Researcher: How does an antibody grip a surface where acidic side chains, which favor water, lie among leucines and aromatic rings, which avoid it? That is the problem at this site on FlhC, a flagellar transcriptional regulator from a Gammaproteobacteria bacterium.

The target sequence is: MNLEETAVLLLLRSQHLDVGTIMDLLDLGDREFREMTTRNSQIHELLEARRQGTLPAIEVEPKQCLACSEWFMPYASERYCSDPCKVAGNIQNV

The starting antibody Fv is: VH: EVQLVESGGGLVQPGGSLRLSCAASGFTFSDYWMNWVRQAPGKGLEWVANINKNGILIYYVDSVRGRFTISRDNAKNSLYLQMNSLRAEDTAVYYCARDRRKQYFFAQYSFDYWGQGTLVTVSS VL: DIQMTQSPSTLSASVGDRVTITCRASQSIDSLLAWYQQKPRKAPKLLIYKASRLQSGVPSRFSGSGSGTEFTLTISSLQPDDFATYYCQQANSLPPTFGGGTKVEIK

A model of the two together, with the target as the first chain:
């Protein structure tokens, strides 16, 4: 399983990201995504679960960093993707 | 369409400084990571630095770390490279390049649009 | 850093020839490889990304293949516009690194 397939599997577990957004984030076209779905049954199963509304809840969702808006997988309740972004956010008094 | 125009190159003595600019148009500048890539005369390509959409995440090639500073001003659609303590080996054409991918963690580092470059010559 | 080794460094060919350029990475980069074309005193132009995907506006005679550490760029029938220098670039990790280039010259 390559990096793209791993990333798709990770992001497809999100309750909040739609498939179109996931494809845009990973720079995937329709043909490339269809081929990936054909090759990887786990991707197919997640797409079916999404369509049926049966995705298991995940404890941590992908989020946008409060400082730089980059998508990341937070550890626990993190809101910043990195230490530089955390420092930047703590300087801003809002 | 997409345009990137570099400026600020010139002749400078070793130890000197220059500030390069890159004016962007034809796309939403703030949606893209930006890069500087250089090419010494008659040589291959060397990536120099990048900067994420809002300027917080910044990376440099080791040979310029501590001497060069990349920055951007999204209100002016502009990318900058401040080059200090210049050395002869910094002599190159400097290109402004747009990253093809917008997302840091799951994107590849491919440069889909390039400016025409600005020449920096570091010589006594 | 991931080193990119490109071969040959110079290639002589005639219009109509099939041209193949190879690129090797010092470690696996999956399919995260780009190919660029550069003409003298011009900026590089992206041809191929993700090893095999054609950038918009690039002629279909260009194709890329490979994954892991071994990659190829193929020009199926060389045209006069294709005499240039070609660079591979690993797009997998920072710092992005380029091959040494392959100059395609008229025979």
């Amino acid at each position: 399983m390559n990096l793209e397939e791993t990333a798709v599997l990770l992001l497809l577990r999100s309750q909040h990201l739609d498939v179109g957004t996931i494809m845009d984030l990973l720079d995937l076209g329709d043909r490339e995504f269809r081929e990936m779905t054909t090759r990887n049954s786990q991707i197919h199963e997640l797409l079916e679960a999404r369509r049926q509304g049966t995705l298991p809840a995940i404890e941590v969702e992908p989020k946008q960093c409060l400082a730089c808006s980059e998508w990341f997988m937070p550890y626990a309740s993190e809101r910043y993707c990195s230490d530089p972004c955390k420092v930047a956010g703590n300087i801003q008094n809002v | 369409e997409v345009q990137l125009v570099e400026s600020g190159g010139g002749l400078v003595q070793p130890g000197g400084s220059l500030r390069l600019s890159c004016a962007a148009s034809g796309f939403t500048f703030s949606d893209y990571w930006m890069n500087w890539v250089r090419q010494a005369p008659g040589k291959g390509l060397e990536w120099v630095a990048n900067i994420n959409k809002n300027g917080i995440l910044i990376y440099y090639v080791d040979s310029v770390r501590g001497r060069f500073t990349i920055s951007r001003d999204n209100a002016k659609n502009s990318l900058y490279l401040q080059m200090n303590s210049l050395r002869a080996e910094d002599t190159a054409v400097y290109y402004c390049a747009r990253d093809r991918r917008k997302q840091y963690f799951f994107a590849q580092y491919s440069f889909d649009y390039w400016g025409q470059g600005t020449l920096v010559t570091v010589s006594s | 850093d991931i080193q990119m080794t490109q071969s040959p460094s110079t290639l002589s060919a005639s219009v109509g020839d099939r041209v193949t350029i190879t690129c090797r990475a010092s470690q696996s980069i999956d399919s995260l490889l780009a190919w660029y074309q550069q003409k003298p005193r011009k900026a590089p132009k992206l041809l191929i990304y993700k090893a095999s995907r054609l950038q918009s506006g690039v002629p279909s005679r260009f194709s890329g293949s490979g994954s892991g550490t071994e990659f190829t760029l193929t020009i199926s029938s060389l045209q006069p516009d294709d005499f240039a220098t070609y660079y591979c670039q690993q797009a997998n990790s920072l710092p992005p690194t380029f091959g040494g280039g392959t100059k395609v010259e008229i025979k």

Modeller: Every structure and binding effect discussed here is inferred by computation rather than measured. HC and LC mark the antibody's heavy and light chains, each numbered sequentially, and residues without a prefix are the target's. Each design modifies the incumbent, the best design so far.

Researcher: In your opinion, does HC tyrosine 104 to asparagine push affinity up or down?

Modeller: Up, by prediction, so this becomes the incumbent. In CDR-H3, the tyrosine only grazes Glu70, whereas the asparagine hydrogen-bonds to it through its own backbone. Salt bridges also form from HC Arg101 to Asp27 and LC Lys50 to Glu32, suggesting that the loops settle differently.

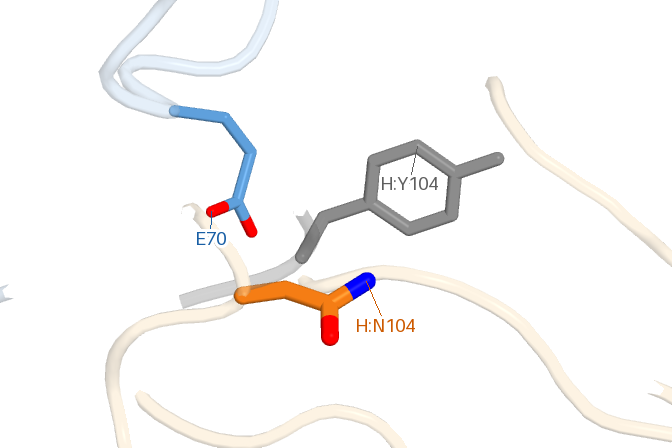
HC tyrosine 104 to asparagine beside Glu70, with the old side chain gray, the new one orange and target residues blue. Dashes in these pictures mark polar contacts in a single prediction; the text counts only contacts that most of the models share.

Researcher: Take HC isoleucine 56 to alanine, HC asparagine 104 to arginine, HC tyrosine 109 to serine and LC alanine 91 to serine. Is the effect positive, negative or null?

Modeller: Negative for predicted affinity, so the incumbent stays. In CDR-H2, HC Ile56 covers Ala67, Pro84, Cys85 and Ala88, while alanine reaches only Cys68. That lost packing may matter, since HC Arg104 keeps the backbone bond and neither serine has a steady target contact.

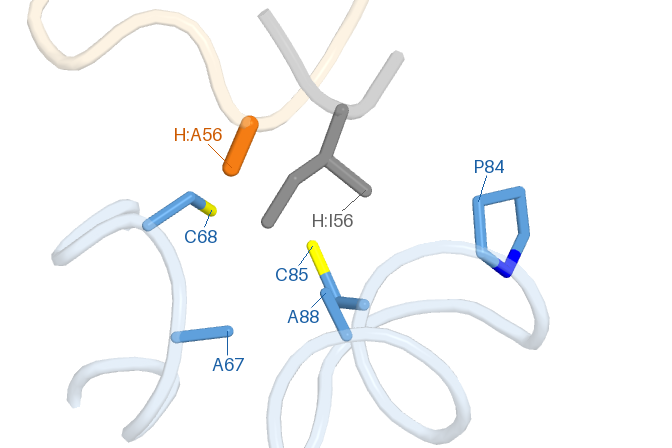
HC isoleucine 56 to alanine near Ala67, Cys68, Pro84 and Cys85.

Researcher: Is it bad news to combine HC glutamine 103 to isoleucine, HC alanine 107 to proline, HC tyrosine 109 to serine and LC asparagine 92 to leucine?

Modeller: No, good news: modelled binding rises, and all four carry forward. HC Gln103 rests on Leu25, while isoleucine also reaches Leu11, Leu26 and Trp71, plausibly suiting this greasy patch. LC Leu92 brushes Leu3, and the other two lack steady contacts, though proline may stiffen CDR-H3. No single change can take the credit.

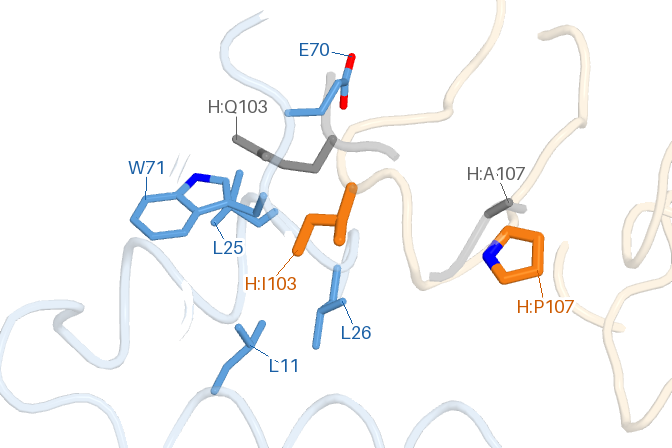
HC glutamine 103 to isoleucine and HC alanine 107 to proline, with Leu11, Leu25, Leu26 and Trp71, the old binder overlaid on the new pose.

Researcher: Do HC isoleucine 58 to lysine and HC glutamine 108 to glycine do anything to binding?

Modeller: Yes, they greatly strengthen it in the prediction, and both join the incumbent. Neither new residue has a steady target contact, so the explanation is uncertain. Removing the glutamine, which skims Leu26 and Asp27, may let CDR-H3 fit closer, as HC Phe105 now meets Leu25 and Leu26.

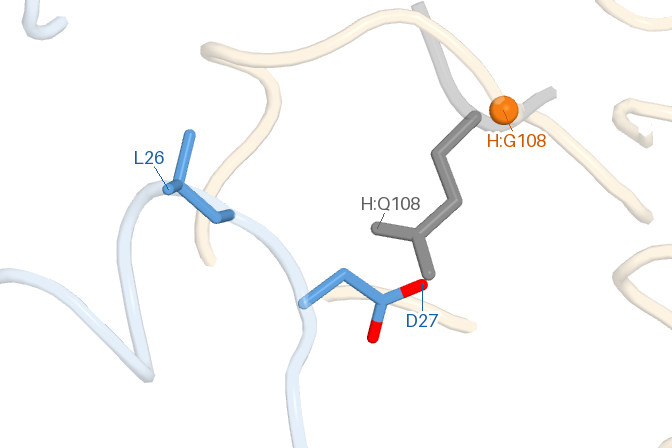
HC glutamine 108 to glycine near Leu26 and Asp27.

Researcher: Does HC asparagine 52 to glycine with HC leucine 57 to tyrosine weaken or strengthen the association?

Modeller: It weakens the computed association, and both are dropped. The tyrosine trades leucine's contact with Cys85 for Cys68, Glu70 and Cys81, while HC Ile56 loses Pro84. A bulkier ring and a flexible glycine may unsettle CDR-H2.

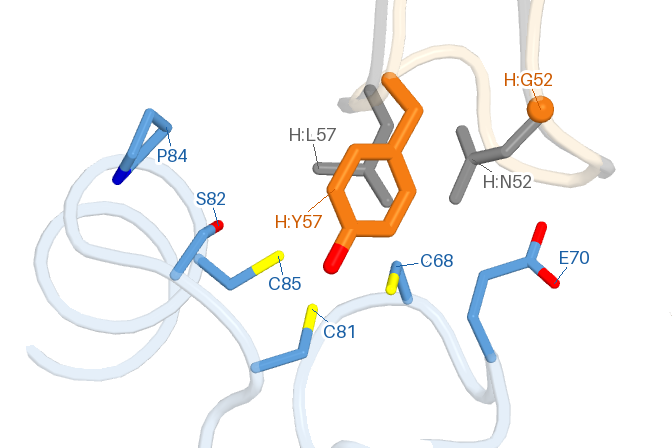
HC asparagine 52 to glycine and HC leucine 57 to tyrosine near Cys68, Glu70, Cys81 and Cys85.

Researcher: Should I expect a boost from HC isoleucine 56 to leucine, HC arginine 101 to methionine, HC phenylalanine 106 to aspartate and LC arginine 53 to glycine?

Modeller: No, expect a steep decline. No reliable pose emerges, so only the old contacts offer clues. Aspartate puts negative charge where a ring lies against Leu3, Glu4, Ala7 and Leu26, and glycine cannot replace the salt bridge from LC Arg53 to Glu32.

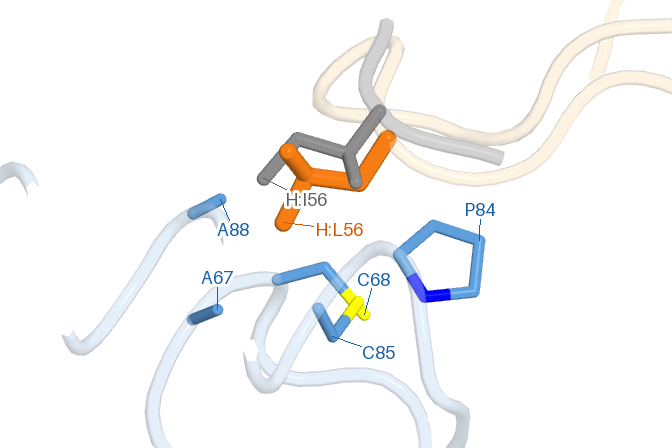
HC isoleucine 56 to leucine near Ala67, Pro84 and Cys85, overlaid on the incumbent's pose.

Researcher: Which way do you think HC phenylalanine 106 to tyrosine pushes affinity?

Modeller: Down, in the model. The ring keeps the same four neighbors, but the residue's backbone hydrogen bond to the Leu25 backbone disappears. Accommodating the hydroxyl may nudge the loop out of register.

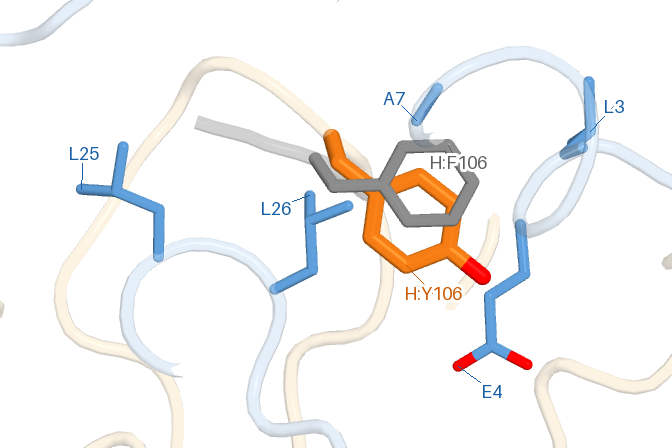
HC phenylalanine 106 to tyrosine among Leu3, Glu4, Ala7, Leu25 and Leu26.

Researcher: Is HC asparagine 52 to histidine together with HC phenylalanine 106 to tyrosine positive, negative or null?

Modeller: Strongly negative for computed affinity. Histidine hydrogen-bonds to Glu70, which asparagine hardly reaches, but HC Trp33 loses its packing there, and the Leu25 backbone bond is again missing. Tyrosine alone costs less, so histidine probably adds harm, perhaps by crowding.

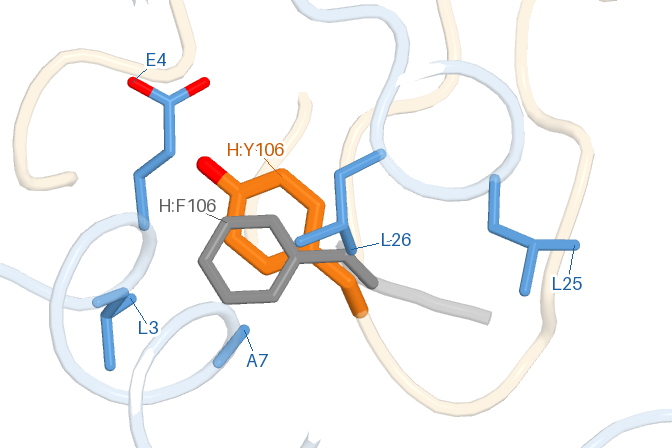
HC phenylalanine 106 to tyrosine in the paired design, near Leu3, Glu4, Ala7 and Leu26.

Researcher: Frankly, are HC isoleucine 56 to alanine, HC isoleucine 103 to glutamine, HC asparagine 104 to arginine and HC phenylalanine 106 to arginine bad news?

Modeller: Yes, predicted binding suffers badly. Three hydrophobic side chains lose their packing, and all four replacements make only glancing contact. The loss of buried nonpolar surface is a likely cause, though this design cannot apportion it.

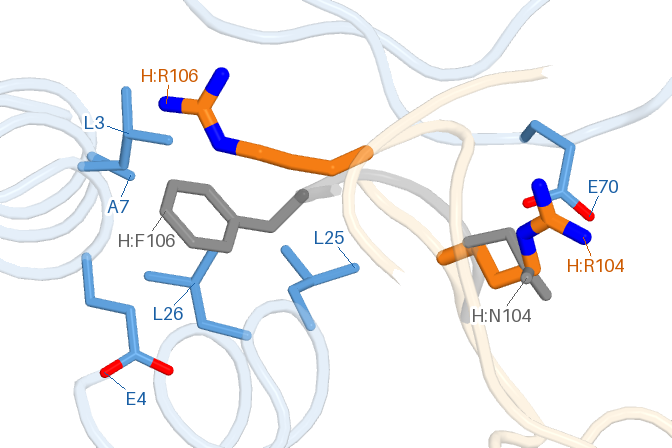
HC phenylalanine 106 to arginine and HC asparagine 104 to arginine, with Leu3, Ala7, Leu25 and Glu70.

Researcher: Does HC tryptophan 33 to arginine do anything at all?

Modeller: Yes, it weakens modelled binding. This CDR-H1 tryptophan both lies against Glu70 and hydrogen-bonds to it. Arginine finds no lasting contact despite its complementary charge, suggesting that the rigid ring's placement matters more.

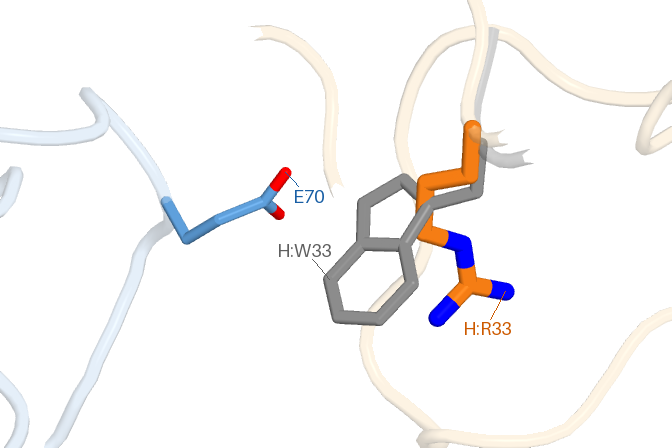
HC tryptophan 33 to arginine beside Glu70.

Researcher: Does HC isoleucine 103 to tryptophan with LC leucine 32 to methionine weaken or strengthen the association?

Modeller: Neither appreciably, by prediction, so the incumbent holds. Its isoleucine now contacts Asp24 and Leu25, and tryptophan adds Glu70 and Trp71. Methionine gives up a faint touch on Leu3. Losing the HC Phe106 backbone bond and the bridge from LC Lys50 to Asp27 may offset the extra packing.

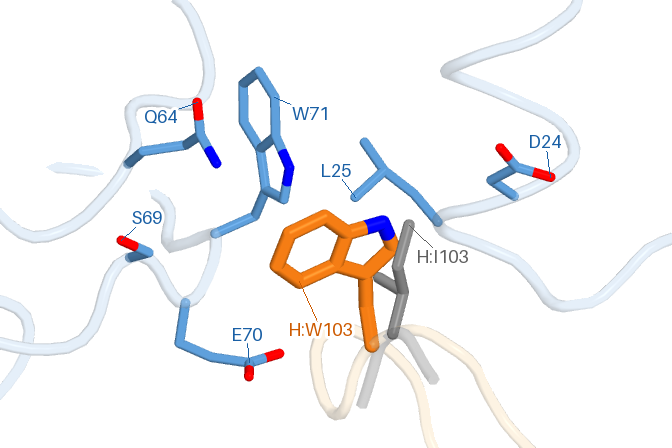
HC isoleucine 103 to tryptophan near Asp24, Leu25, Glu70 and Trp71.

Researcher: Should I expect HC phenylalanine 106 to arginine alone to boost binding?

Modeller: No, expect a large decline. Arginine merely brushes Glu4, giving up the ring's packing and the backbone bond to Leu25. Despite the nearby acid, this pocket appears to need a nonpolar occupant.

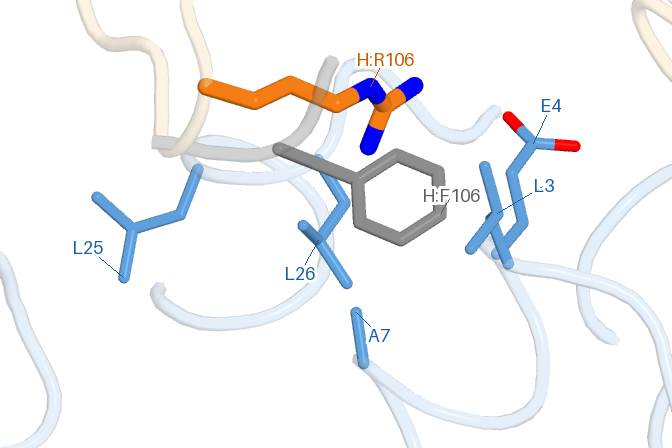
HC phenylalanine 106 to arginine among Leu3, Glu4, Ala7, Leu25 and Leu26.

Researcher: Would you say HC isoleucine 56 to valine with HC arginine 100 to asparagine moves affinity up or down?

Modeller: Far down, as computed. The shorter valine keeps Cys85 but loses Ala67 and Pro84. Asp27 loses its salt bridges to both HC Arg100 and LC Lys50. Lost packing and lost charge pairing could each contribute.

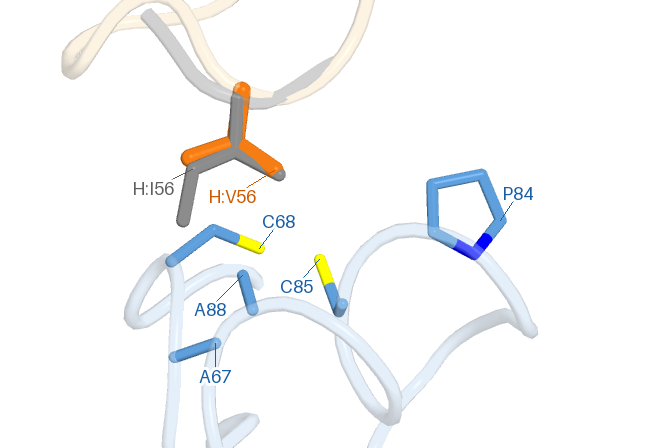
HC isoleucine 56 to valine near Ala67, Pro84 and Cys85.

Researcher: Is the effect of HC arginine 100 to lysine with LC aspartate 30 to leucine positive, negative or null?

Modeller: Sharply negative in the prediction. Lysine keeps the charge but misses Asp27, perhaps lacking arginine's reach and forked tip. In CDR-L1, leucine still touches Leu3 but loses aspartate's hydrogen bond to that backbone and its contact with Asn2. Either change could be responsible.

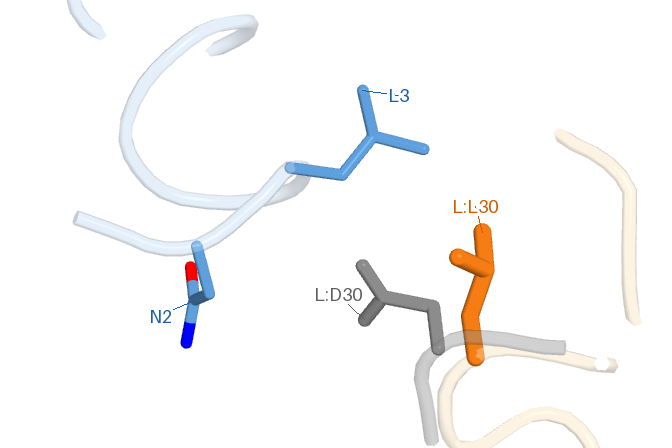
LC aspartate 30 to leucine beside Asn2 and Leu3.

Researcher: Is HC phenylalanine 105 to tryptophan bad news for binding?

Modeller: Yes, modelled binding suffers. Phenylalanine nestles among Leu25, Leu26, Pro62, Trp71, Phe72 and Met73. Tryptophan exchanges Met73 for Leu11, and neighboring HC Phe106 loses its backbone bond, so the larger ring may displace the loop.

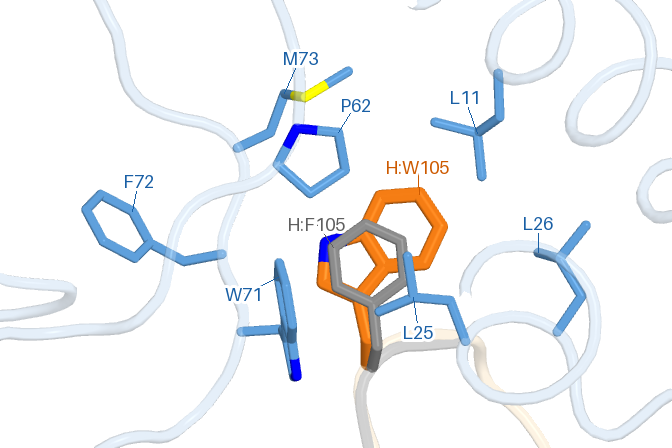
HC phenylalanine 105 to tryptophan among Leu11, Leu25, Trp71, Phe72 and Met73.

Researcher: Do HC asparagine 52 to histidine and LC lysine 50 to tyrosine make any difference?

Modeller: Yes, they greatly weaken predicted binding, and the pose is too uncertain to read. In the incumbent, this CDR-L2 lysine pairs with Glu4, Asp27 and Glu32, which neutral tyrosine cannot do by charge. The histidine is already suspect, so the cost may be shared.

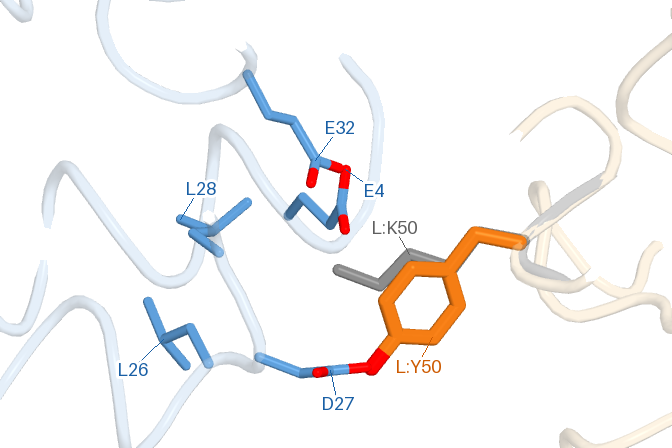
LC lysine 50 to tyrosine near Glu4, Asp27 and Glu32, overlaid on the incumbent's pose.

Researcher: Does HC phenylalanine 105 to serine weaken or strengthen the association?

Modeller: It weakens it severely in the model. Small, polar serine only skims Trp71, Phe72 and Met73, the antibody shifts on the target, and HC Phe106 loses its backbone bond. The ring seems to anchor the loop.

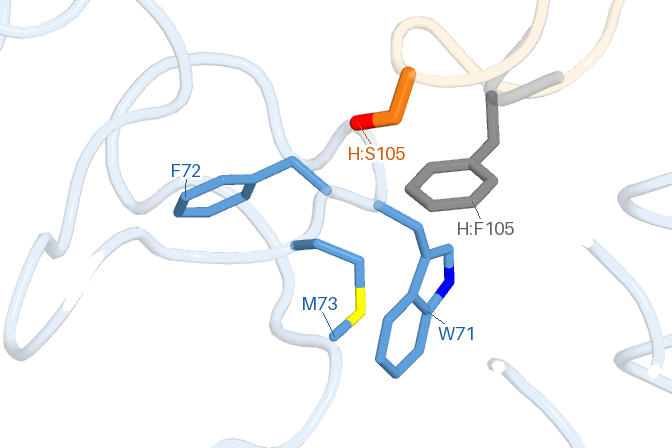
HC phenylalanine 105 to serine near Trp71, Phe72 and Met73, the old binder overlaid on the new pose.

Researcher: Should I expect a boost from HC isoleucine 103 to glutamine with HC asparagine 104 to glycine?

Modeller: No, expect a decline. Glutamine keeps Leu25 but loses Asp24. The asparagine has no steady contact in this incumbent, and glycine only grazes Glu70. A more polar, looser loop may explain why the HC Phe106 backbone bond also goes.

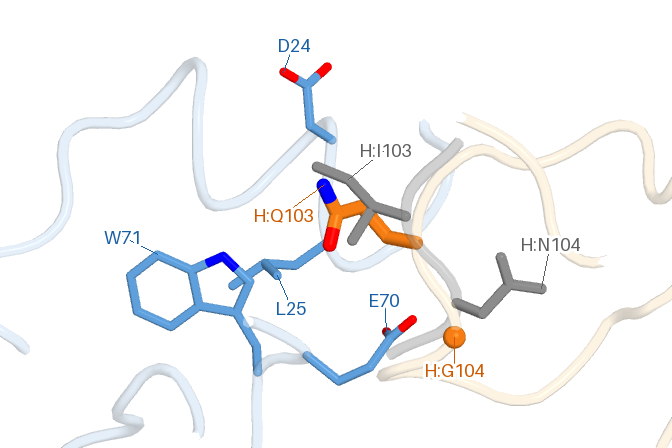
HC isoleucine 103 to glutamine and HC asparagine 104 to glycine near Asp24, Leu25, Glu70 and Trp71.

Researcher: Which design comes out best overall?

Modeller: The incumbent carrying HC Lys58, HC Ile103, HC Asn104, HC Pro107, HC Gly108, HC Ser109 and LC Leu92, which is predicted to bind far better than the start.

Its sequence is: VH: EVQLVESGGGLVQPGGSLRLSCAASGFTFSDYWMNWVRQAPGKGLEWVANINKNGILKYYVDSVRGRFTISRDNAKNSLYLQMNSLRAEDTAVYYCARDRRKINFFPGSSFDYWGQGTLVTVSS VL: DIQMTQSPSTLSASVGDRVTITCRASQSIDSLLAWYQQKPRKAPKLLIYKASRLQSGVPSRFSGSGSGTEFTLTISSLQPDDFATYYCQQALSLPPTFGGGTKVEIK

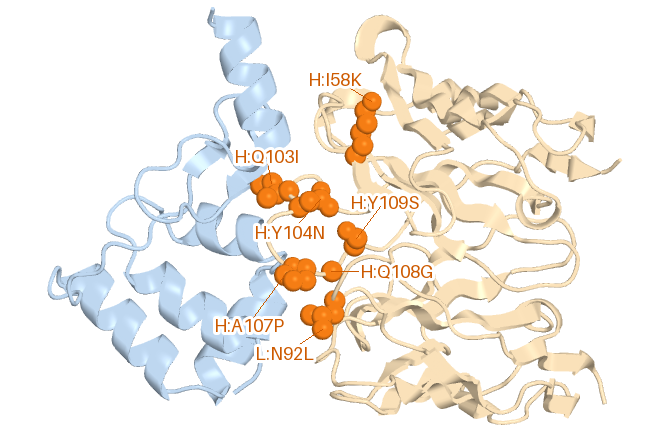
The final complex, with the target pale blue, the binder pale orange and side chains that differ from the start as orange spheres.

Researcher: What does this target want from a binder?

Modeller: The predictions favor a nonpolar CDR-H3 core: HC Phe105 between Leu25 and the Trp71 strand, and HC Phe106 against Leu3, Ala7 and Leu26, with its backbone bonded to Leu25. Every replacement tried for either ring fares worse, even an aromatic one. HC position 103 appears to accept isoleucine or tryptophan. Asparagine beats tyrosine at HC position 104, while HC Pro107 and HC Gly108 have support only in combination with other changes.

Around that core, they favor HC Arg100, LC Lys50 and LC Arg53 facing the acidic cluster of Glu4, Asp27 and Glu32, with HC Ile56 on Ala67, Pro84 and Cys85, and LC Asp30 at Leu3, though none of these is varied alone. Glu70 prefers HC Trp33 to arginine. Avoid charge in the hydrophobic pockets, histidine at HC position 52, and extra bulk that gains contacts at the expense of the backbone bond to Leu25.